# Reading mutants of a minibinder against molybdenum cofactor biosynthesis bifunctional protein

The target is molybdenum cofactor biosynthesis bifunctional protein.

Target sequence: MSQEQQAAVITVSDRSAAGHREDLSGPLAVQLLTDRGWRCRTAVVPDEVADIRAAVRAEVARGARLVVTSGGTGVSPRDVTPEAMDGLFDKELPGVADALRRRGESATAHALLSRGRAGTAGGAFVVNLPGSPGGVRDGIPLVAMLAEHVLDQLGGEDHA

Starting binder sequence: QPIDITGATPEERREFKRDPKAFAARYRDKPGELVVMGLPKDKDGNGRLVWVNAGKAYFGDVDKKGRQHIEEVPPEEAARR

Structure prediction before any mutation:
């Protein structure tokens, strides 16, 4: 029996958690994943390591096979999403994070400032994306394509 | 008060097109639910978003520089876009 394609989109933003503005990144990520066959859940958390870690763990526990965070990947003092991943990954996939930086308007200095990470955790593929709608737009197609391969390997299937 | 964002099924998209005010009203008492309708891609592969939340409809897009533009619109206008 194949697993349902359940995904979670976690917005990491102090402002969104406080209700201060609409965040197009979340709806855009949901649309792009839904178009690719994923059933999506969403959450919004502040830029706090404990809240981010708990949200990722909760979605994995609920059966998410793909968990995407959006936000908190830069160099500001409040950007802590990469640190929230410490101790969470079973296997880190640094090549995924590198490819995402290249795709997110490759060659611009702003794309290179992302500290986003990617890896497997508890049977799920977990990926950090920038908090911008453009970063989500550029990143989700690659993440969804890679998720198929990652989940095949997690299921023990041979990859061609 | 988390917001639950979902993508509309093909049937929900047809319902929205048929009676957009009634569809949006379905969510008036569900402020924590947001349903994304989506729009066809334009010639350059860009997408546009329409969504419903709390009895209202919204239009949004992302320009080439990654800047977002969001506007509340009447449900009937959202369904026409």
């Amino acid at each position: 029996m194949s697993q349902e394609q359940q995904a979670a989109v976690i917005t990491v933003s102090d402002r969104s958690a406080a209700g201060h503005r609409e965040d197009l990144s979340g709806p855009l990520a949901v649309q792009l994943l839904t178009d690719r066959g994923w059933r999506c859940r969403t959450a919004v958390v502040p830029d706090e390591v404990a809240d981010i870690r708990a949200a990722v763990r909760a979605e994995v526990a609920r059966g998410a096979r793909l968990v995407v965070t959006s936000g908190g990947t830069g160099v500001s003092p409040r950007d802590v999403t990469p640190e929230a991943m410490d101790g969470l990954f079973d296997k880190e996939l640094p090549g995924v994070a590198d490819a995402l930086r290249r795709r997110g308007e490759s060659a611009t200095a702003h794309a290179l400032l992302s500290r986003g990470r990617a890896g497997t955790a508890g049977g799920a593929f977990v990926v950090n994306l920038p908090g911008s709608p453009g970063g989500v737009r550029d990143g989700i197609p690659l993440v969804a394509m890679l998720a198929e391969h990652v989940l095949d390997q997690l299921g023990g299937e041979d990859h061609a | 008060q988390p917001i639950d964002i979902t993508g509309a099924t093909p049937e929900e998209r047809r319902e929205f097109k048929r009676d957009p005010k009634a569809f949006a009203a379905r969510y008036r008492d569900k402020p924590g639910e947001l349903v994304v309708m989506g729009l066809p891609k334009d010639k350059d592969g860009n997408g546009r978003l329409v969504w419903v939340n709390a009895g209202k409809a919204y239009f949004g897009d992302v320009d080439k520089k990654g800047r977002q533009h969001i506007e509340e619109v009447p449900p009937e206008e959202a369904a026409r876009r």

Every structure and binding outcome here comes from computation rather than experiment.

## I70Y

Q: The binder's I70, on strand 5, rests against target E22 and L24. What does a tyrosine do in its place?

A: Predicted affinity decreases. The mutant cannot be placed reliably on the target, so there are no new contacts to inspect. A bulky ring may fit less well than isoleucine beside target L24. The starting binder remains the working design.

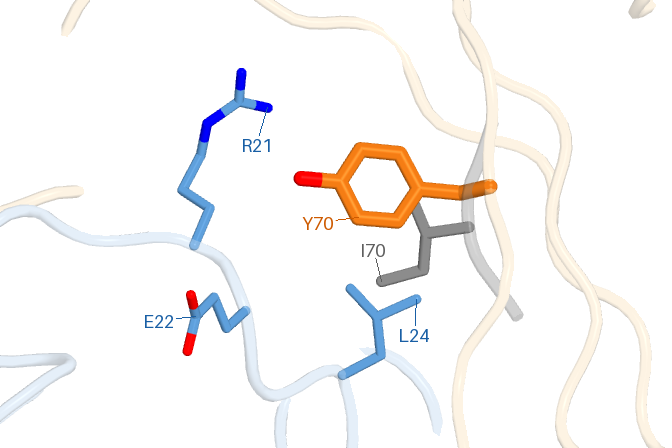
I70Y beside target R21, E22 and L24, with the old side chain in gray, the new one in orange and target residues in blue. These views use one predicted model apiece and draw its polar contacts as dashes; the discussion ignores those that don't recur across predictions.

## V62R

Q: What follows when V62, on binder strand 4, becomes arginine?

A: The predicted effect is negative, and valine stays. It touches target L24 and P133, whereas the mutant has no dependable binding mode. Those nonpolar neighbors probably suit a compact hydrocarbon better than a long, charged side chain.

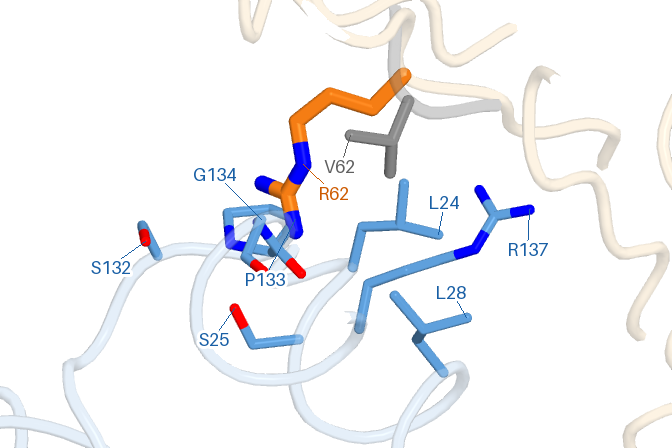
V62R laid onto the earlier design's pose, near target L24, L28, P133 and R137.

## D4Y

Q: Suppose D4, on binder strand 1, trades its negative charge for a tyrosine ring. How does the mutant fare?

A: The mutation is predicted to be harmful and is dropped. Aspartate only grazes target R41 and T42, yet with tyrosine the binder's placement becomes uncertain. A charge near target R41 may be useful, though such light contact settles little.

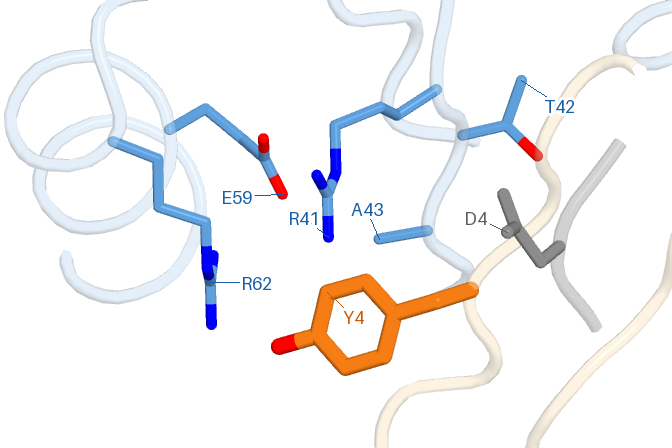
D4Y with target R41, T42, A43, E59 and R62.

## W51L

Q: On binder strand 3, what comes of reducing W51 to leucine?

A: Predicted affinity increases greatly. Tryptophan lies against target L24, while leucine meets P27 on the same target helix. Elsewhere, binder L34 reaches target P27, binder V36 reaches target V30, and binder D63 gains a backbone hydrogen bond to target R137. The salt bridge from binder R13 to target D35 is lost.

The smaller side chain plausibly lets the binder's strands settle more snugly against the helix. W51L enters the working design.

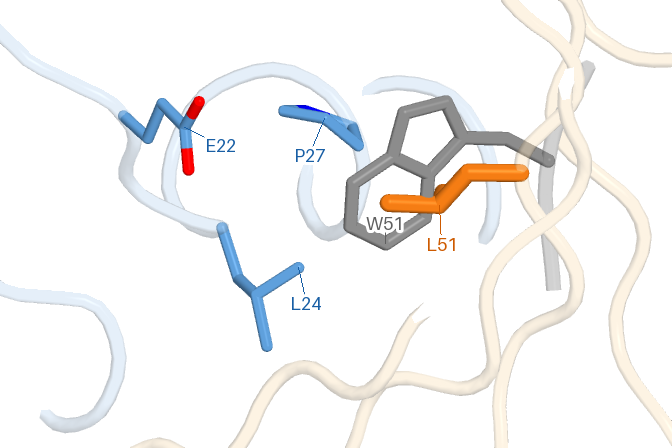
W51L alongside target E22, L24 and P27.

## I5M

Q: Methionine is hydrophobic like isoleucine, but longer and unbranched. How does it serve at position 5 on binder strand 1?

A: Its predicted effect is negative, so I5 stays. Methionine keeps the contacts with target G26, P27 and T42, including the backbone hydrogen bond, but loses target V30. Binder L34 also leaves target P27. A new backbone hydrogen bond from binder K64 to target R137 and contact between binder I70 and target E22 apparently do not compensate.

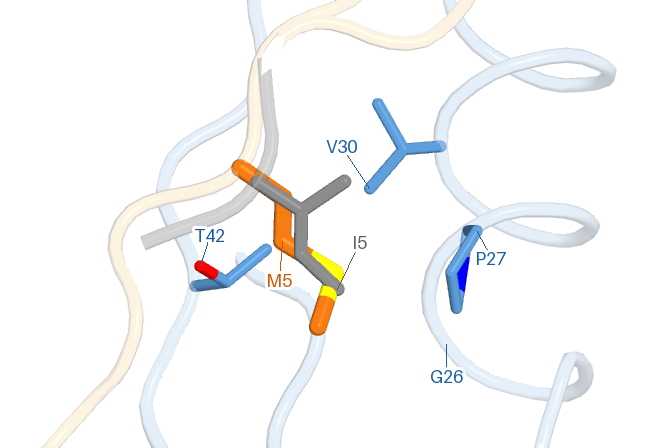
I5M facing target G26, P27, V30 and T42.

## D61T

Q: What if D61, on binder strand 4, becomes a neutral threonine?

A: This is predicted to be helpful, and D61T joins W51L in the working design. Both side chains merely brush target L24. The gains lie elsewhere: binder K64 makes a backbone hydrogen bond to target R137, and binder I70 meets target D23. Threonine branches at its beta carbon and favors strands more than aspartate does, so it may help by steadying the local backbone.

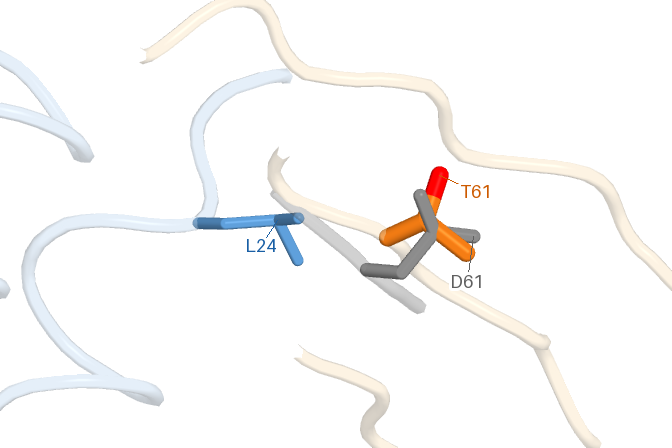
D61T next to target L24.

## G38L

Q: G38, on binder strand 2, has no side chain. What happens when it becomes leucine?

A: Predicted affinity decreases sharply, and glycine is retained. Glycine hardly reaches target Q31, whereas leucine presses on target L28 and Q31, and binder R13 gains a hydrogen bond to that glutamine. However, binder L34, V36 and L49 lose target P27, V30 and Q31, respectively. The added bulk may prop the sheet away from the helix.

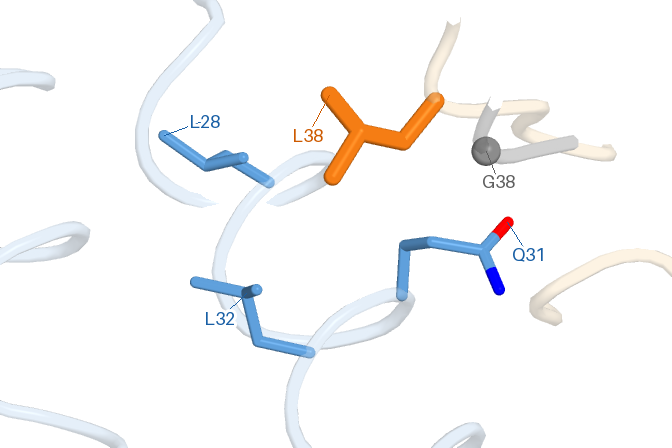
G38L with target L28, Q31 and L32.

## V62Y

Q: Back at binder position 62, how does tyrosine compare with valine?

A: It is predicted to be harmful and is set aside. The ring keeps valine's contact with target P133 and adds target L28, but binder I5, L34 and V36 lose target G26, P27 and V30, respectively. Taken with the arginine mutant, this suggests that a large residue here disturbs the wider fit.

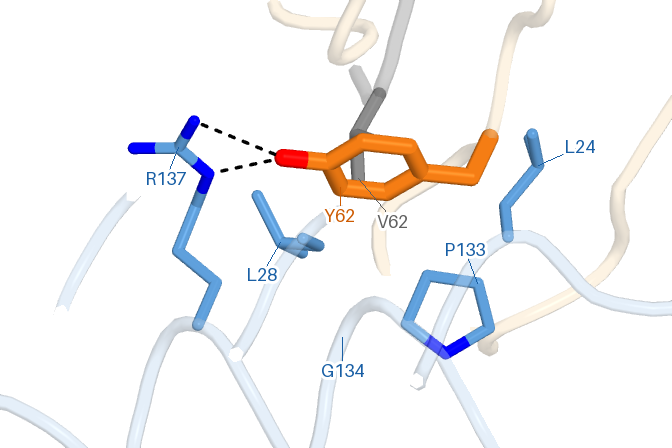
V62Y among target L24, L28, P133, G134 and R137.

## G7A

Q: Changing G7 to alanine adds one methyl group to binder strand 1. What is its effect?

A: The predicted effect is positive. Glycine only skims target V30 and T34, while alanine nestles against target Q31 and T34. Target Q31 also gains hydrogen bonds with binder R13 and the backbone of binder G38, although binder V36 loses target V30 and binder L49 loses target Q31.

The methyl seems to fill a small gap beside the helix. The working design now carries G7A + W51L + D61T.

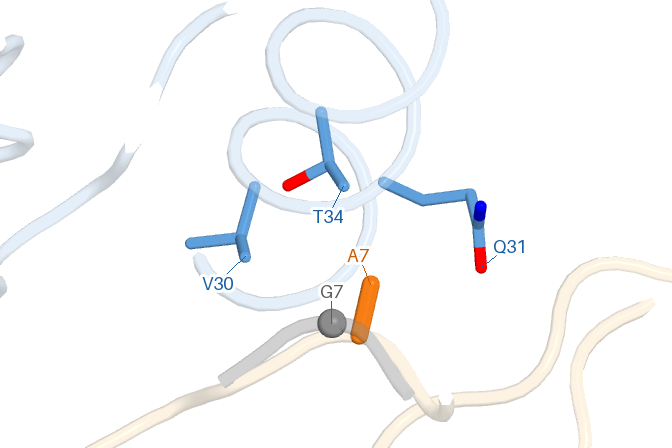
G7A beside target V30, Q31 and T34.

## L51I

Q: Leucine and isoleucine are isomers. Does exchanging them at binder position 51 matter?

A: The exchange is predicted to be very harmful, so leucine stays. In the working design it touches target L24 and P27, but isoleucine finds no consistent partner. The binder shifts, and its Y58 loses both packing and a hydrogen bond with target R21. Branching nearer the backbone may spoil the fit, so shape appears to count here as well as size.

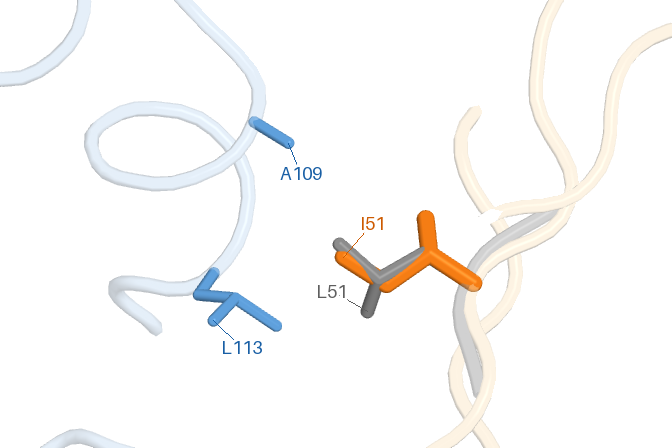
L51I with the old binder laid onto the new pose, showing target A109 and L113.

## V36T

Q: Threonine resembles valine with a hydroxyl in place of one methyl. How does it do at position 36 on binder strand 2?

A: It is predicted to be harmless, with no clear benefit, and V36 is kept. Threonine holds valine's contact with target P27 and adds target Q31, and binder L49 gains both of those partners. Meanwhile, binder R13 loses its hydrogen bond to target Q31, and binder Y58 lets go of target R21. These gains and losses may cancel.

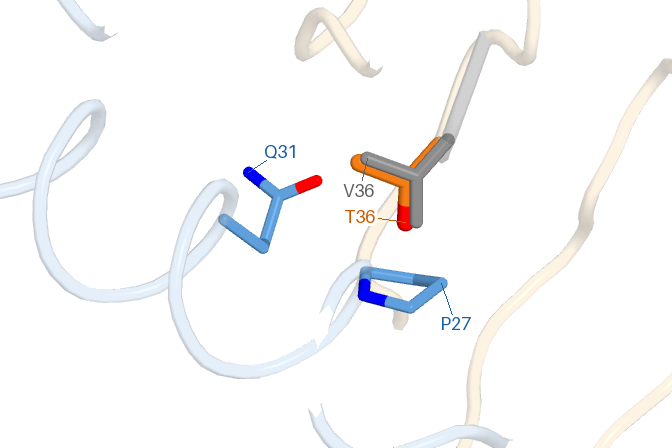
V36T facing target P27 and Q31.

## Y58Q

Q: What results from replacing Y58, on binder strand 4, with glutamine?

A: Predicted affinity is about the same, and the working design keeps Y58. Tyrosine lies against target R21 and hydrogen-bonds to it, while glutamine scarcely reaches it. That interaction with a target loop may add little overall, perhaps because water can satisfy the same polar groups.

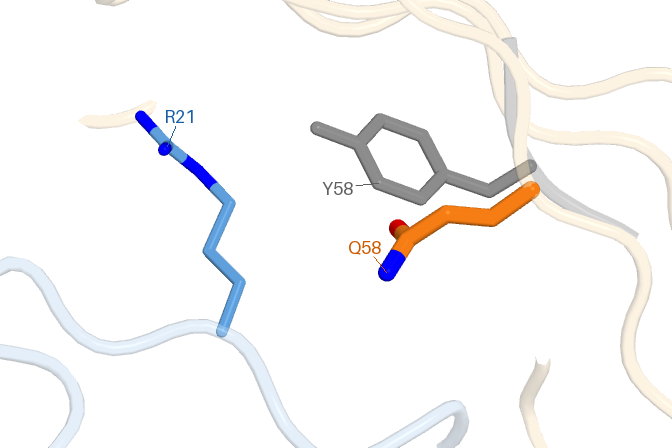
Y58Q near target R21.

## L49F

Q: Binder L49, on strand 3, becomes phenylalanine. What does an aromatic hydrophobe do here?

A: The predicted effect is strongly negative, and the mutation is discarded. Leucine sits against target L24 and L28, but the mutant yields no trustworthy arrangement of the complex. A broad, rigid ring may be unable to mesh with those leucines.

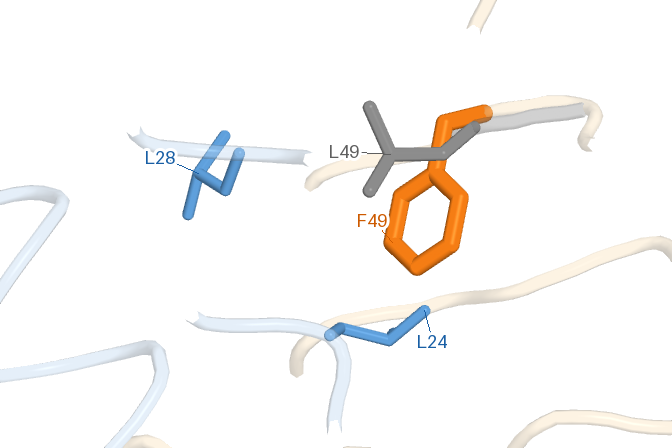
L49F laid onto the earlier design's pose, with target L24 and L28.

## I5F

Q: And what does phenylalanine do in place of binder I5?

A: Predicted affinity decreases steeply, so isoleucine remains. The ring keeps the same target partners, G26, P27, V30 and T42, along with the backbone hydrogen bond. Binder D4 gains a hydrogen bond to target T42, while binder Y58 loses target R21.

These contacts do not explain so large a drop, especially as Y58Q is tolerated. Strain from the extra bulk is one possibility.

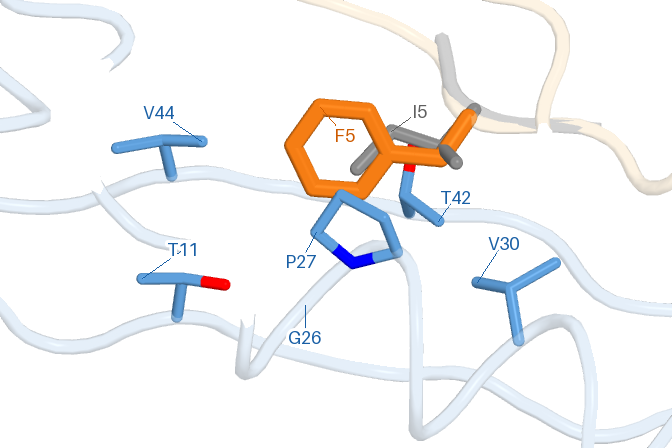
I5F among target T11, G26, P27, V30, T42 and V44.

## L51P

Q: How does the binder respond to proline at position 51?

A: The mutation is predicted to be highly harmful and is not kept. Leucine's contacts with target L24 and P27 give way to a complex with no well-defined orientation. Proline lacks leucine's reach and has no backbone NH for strand pairing, so it could disrupt both the packing and the sheet.

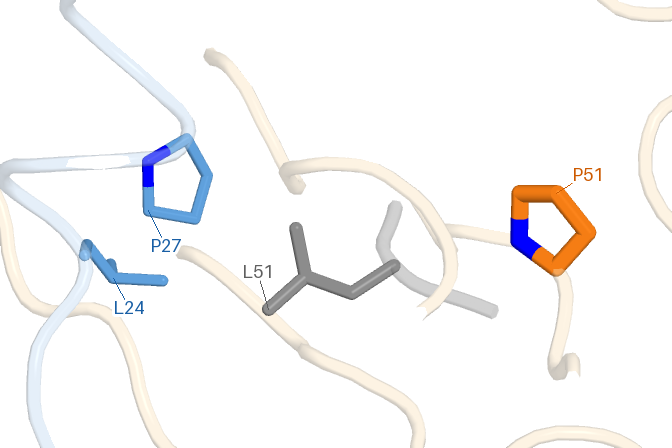
L51P laid onto the earlier design's pose, beside target L24 and P27.

## I5V

Q: What if binder I5 is shortened by one carbon, to valine?

A: The predicted effect is neutral, leaving I5 in the working design. Valine gives up target G26 but retains target P27, V30 and T42, with the backbone hydrogen bond intact. Set beside methionine and phenylalanine, it suggests that this site prefers a compact, beta-branched hydrophobe.

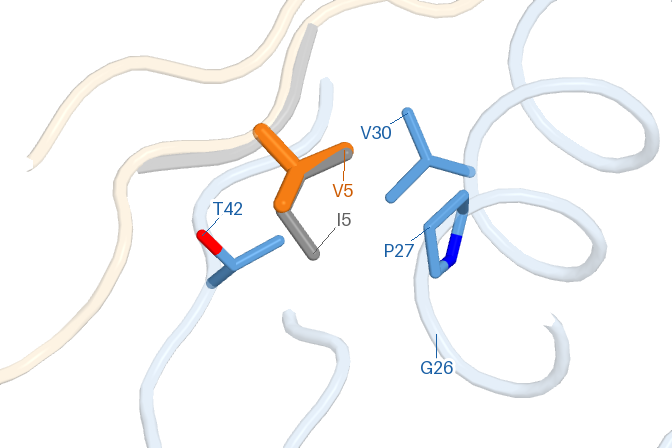
I5V with target G26, P27, V30 and T42.

## G38Y

Q: What does tyrosine bring to binder position 38?

A: It brings a large decrease in predicted affinity, and G38 stays. Glycine's backbone hydrogen-bonds to target Q31 in the working design, whereas the mutant has no reliable placement. As with leucine, the likely difficulty is too little room against the target helix.

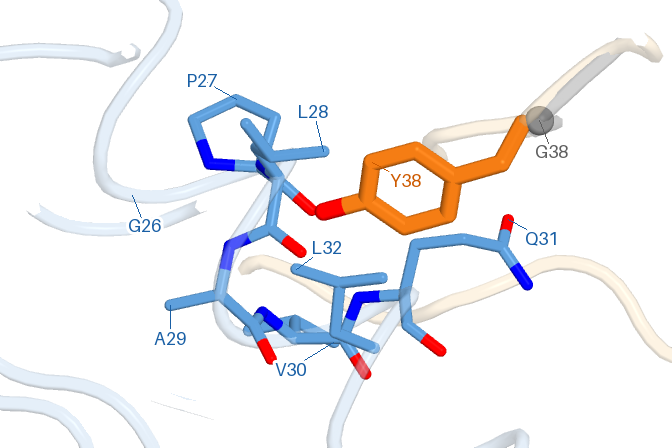
G38Y laid onto the earlier design's pose, along target residues G26 through L32.

## The resulting design

The best design overall is G7A + W51L + D61T. Its interface is modelled with confidence, and its predicted affinity is far above that of the starting binder.

Final binder sequence: QPIDITAATPEERREFKRDPKAFAARYRDKPGELVVMGLPKDKDGNGRLVLVNAGKAYFGTVDKKGRQHIEEVPPEEAARR

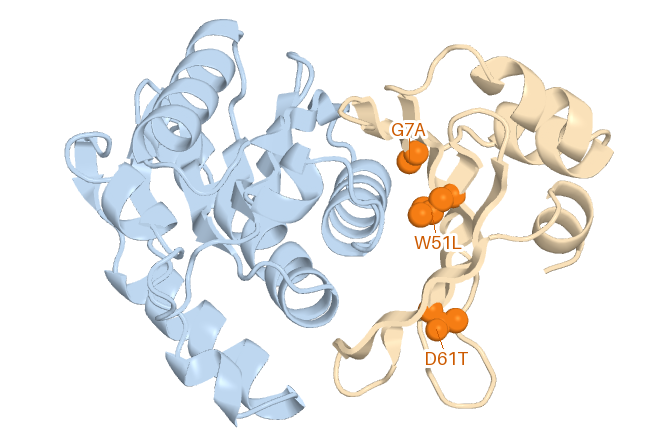
The whole final complex, with the target in pale blue, the binder in pale orange and side chains that differ from the start as orange spheres.

## What this target wants from a binder

The predictions favor a sheet that lays modest aliphatic side chains against the target helix running from L24 to T34. On the binder, that means leucine at 49 for target L24 and L28, leucine at 51 for target L24 and P27, and isoleucine or valine at 5 for target P27, V30 and T42. Near target Q31, the binder does best with very small residues: alanine at 7 and glycine at 38.

Around this core, the predictions favor binder V62 against target P133, binder I70 against target E22 to L24, and threonine over aspartate at binder position 61. Backbone hydrogen bonds link binder I3 and I5 to target T42, and binder D63 and K64 to target R137, while binder Q68 bonds to the backbone of target E22 and L24. There is some latitude at binder positions 36 and 58, which tolerate threonine and glutamine, respectively.

The predictions disfavor the longer or bulkier replacements tried at binder positions 4, 5, 38, 49, 62 and 70, as well as tryptophan, isoleucine or proline at 51. On this surface, a side chain's extra contacts appear worthwhile only when the rest of the sheet can stay seated.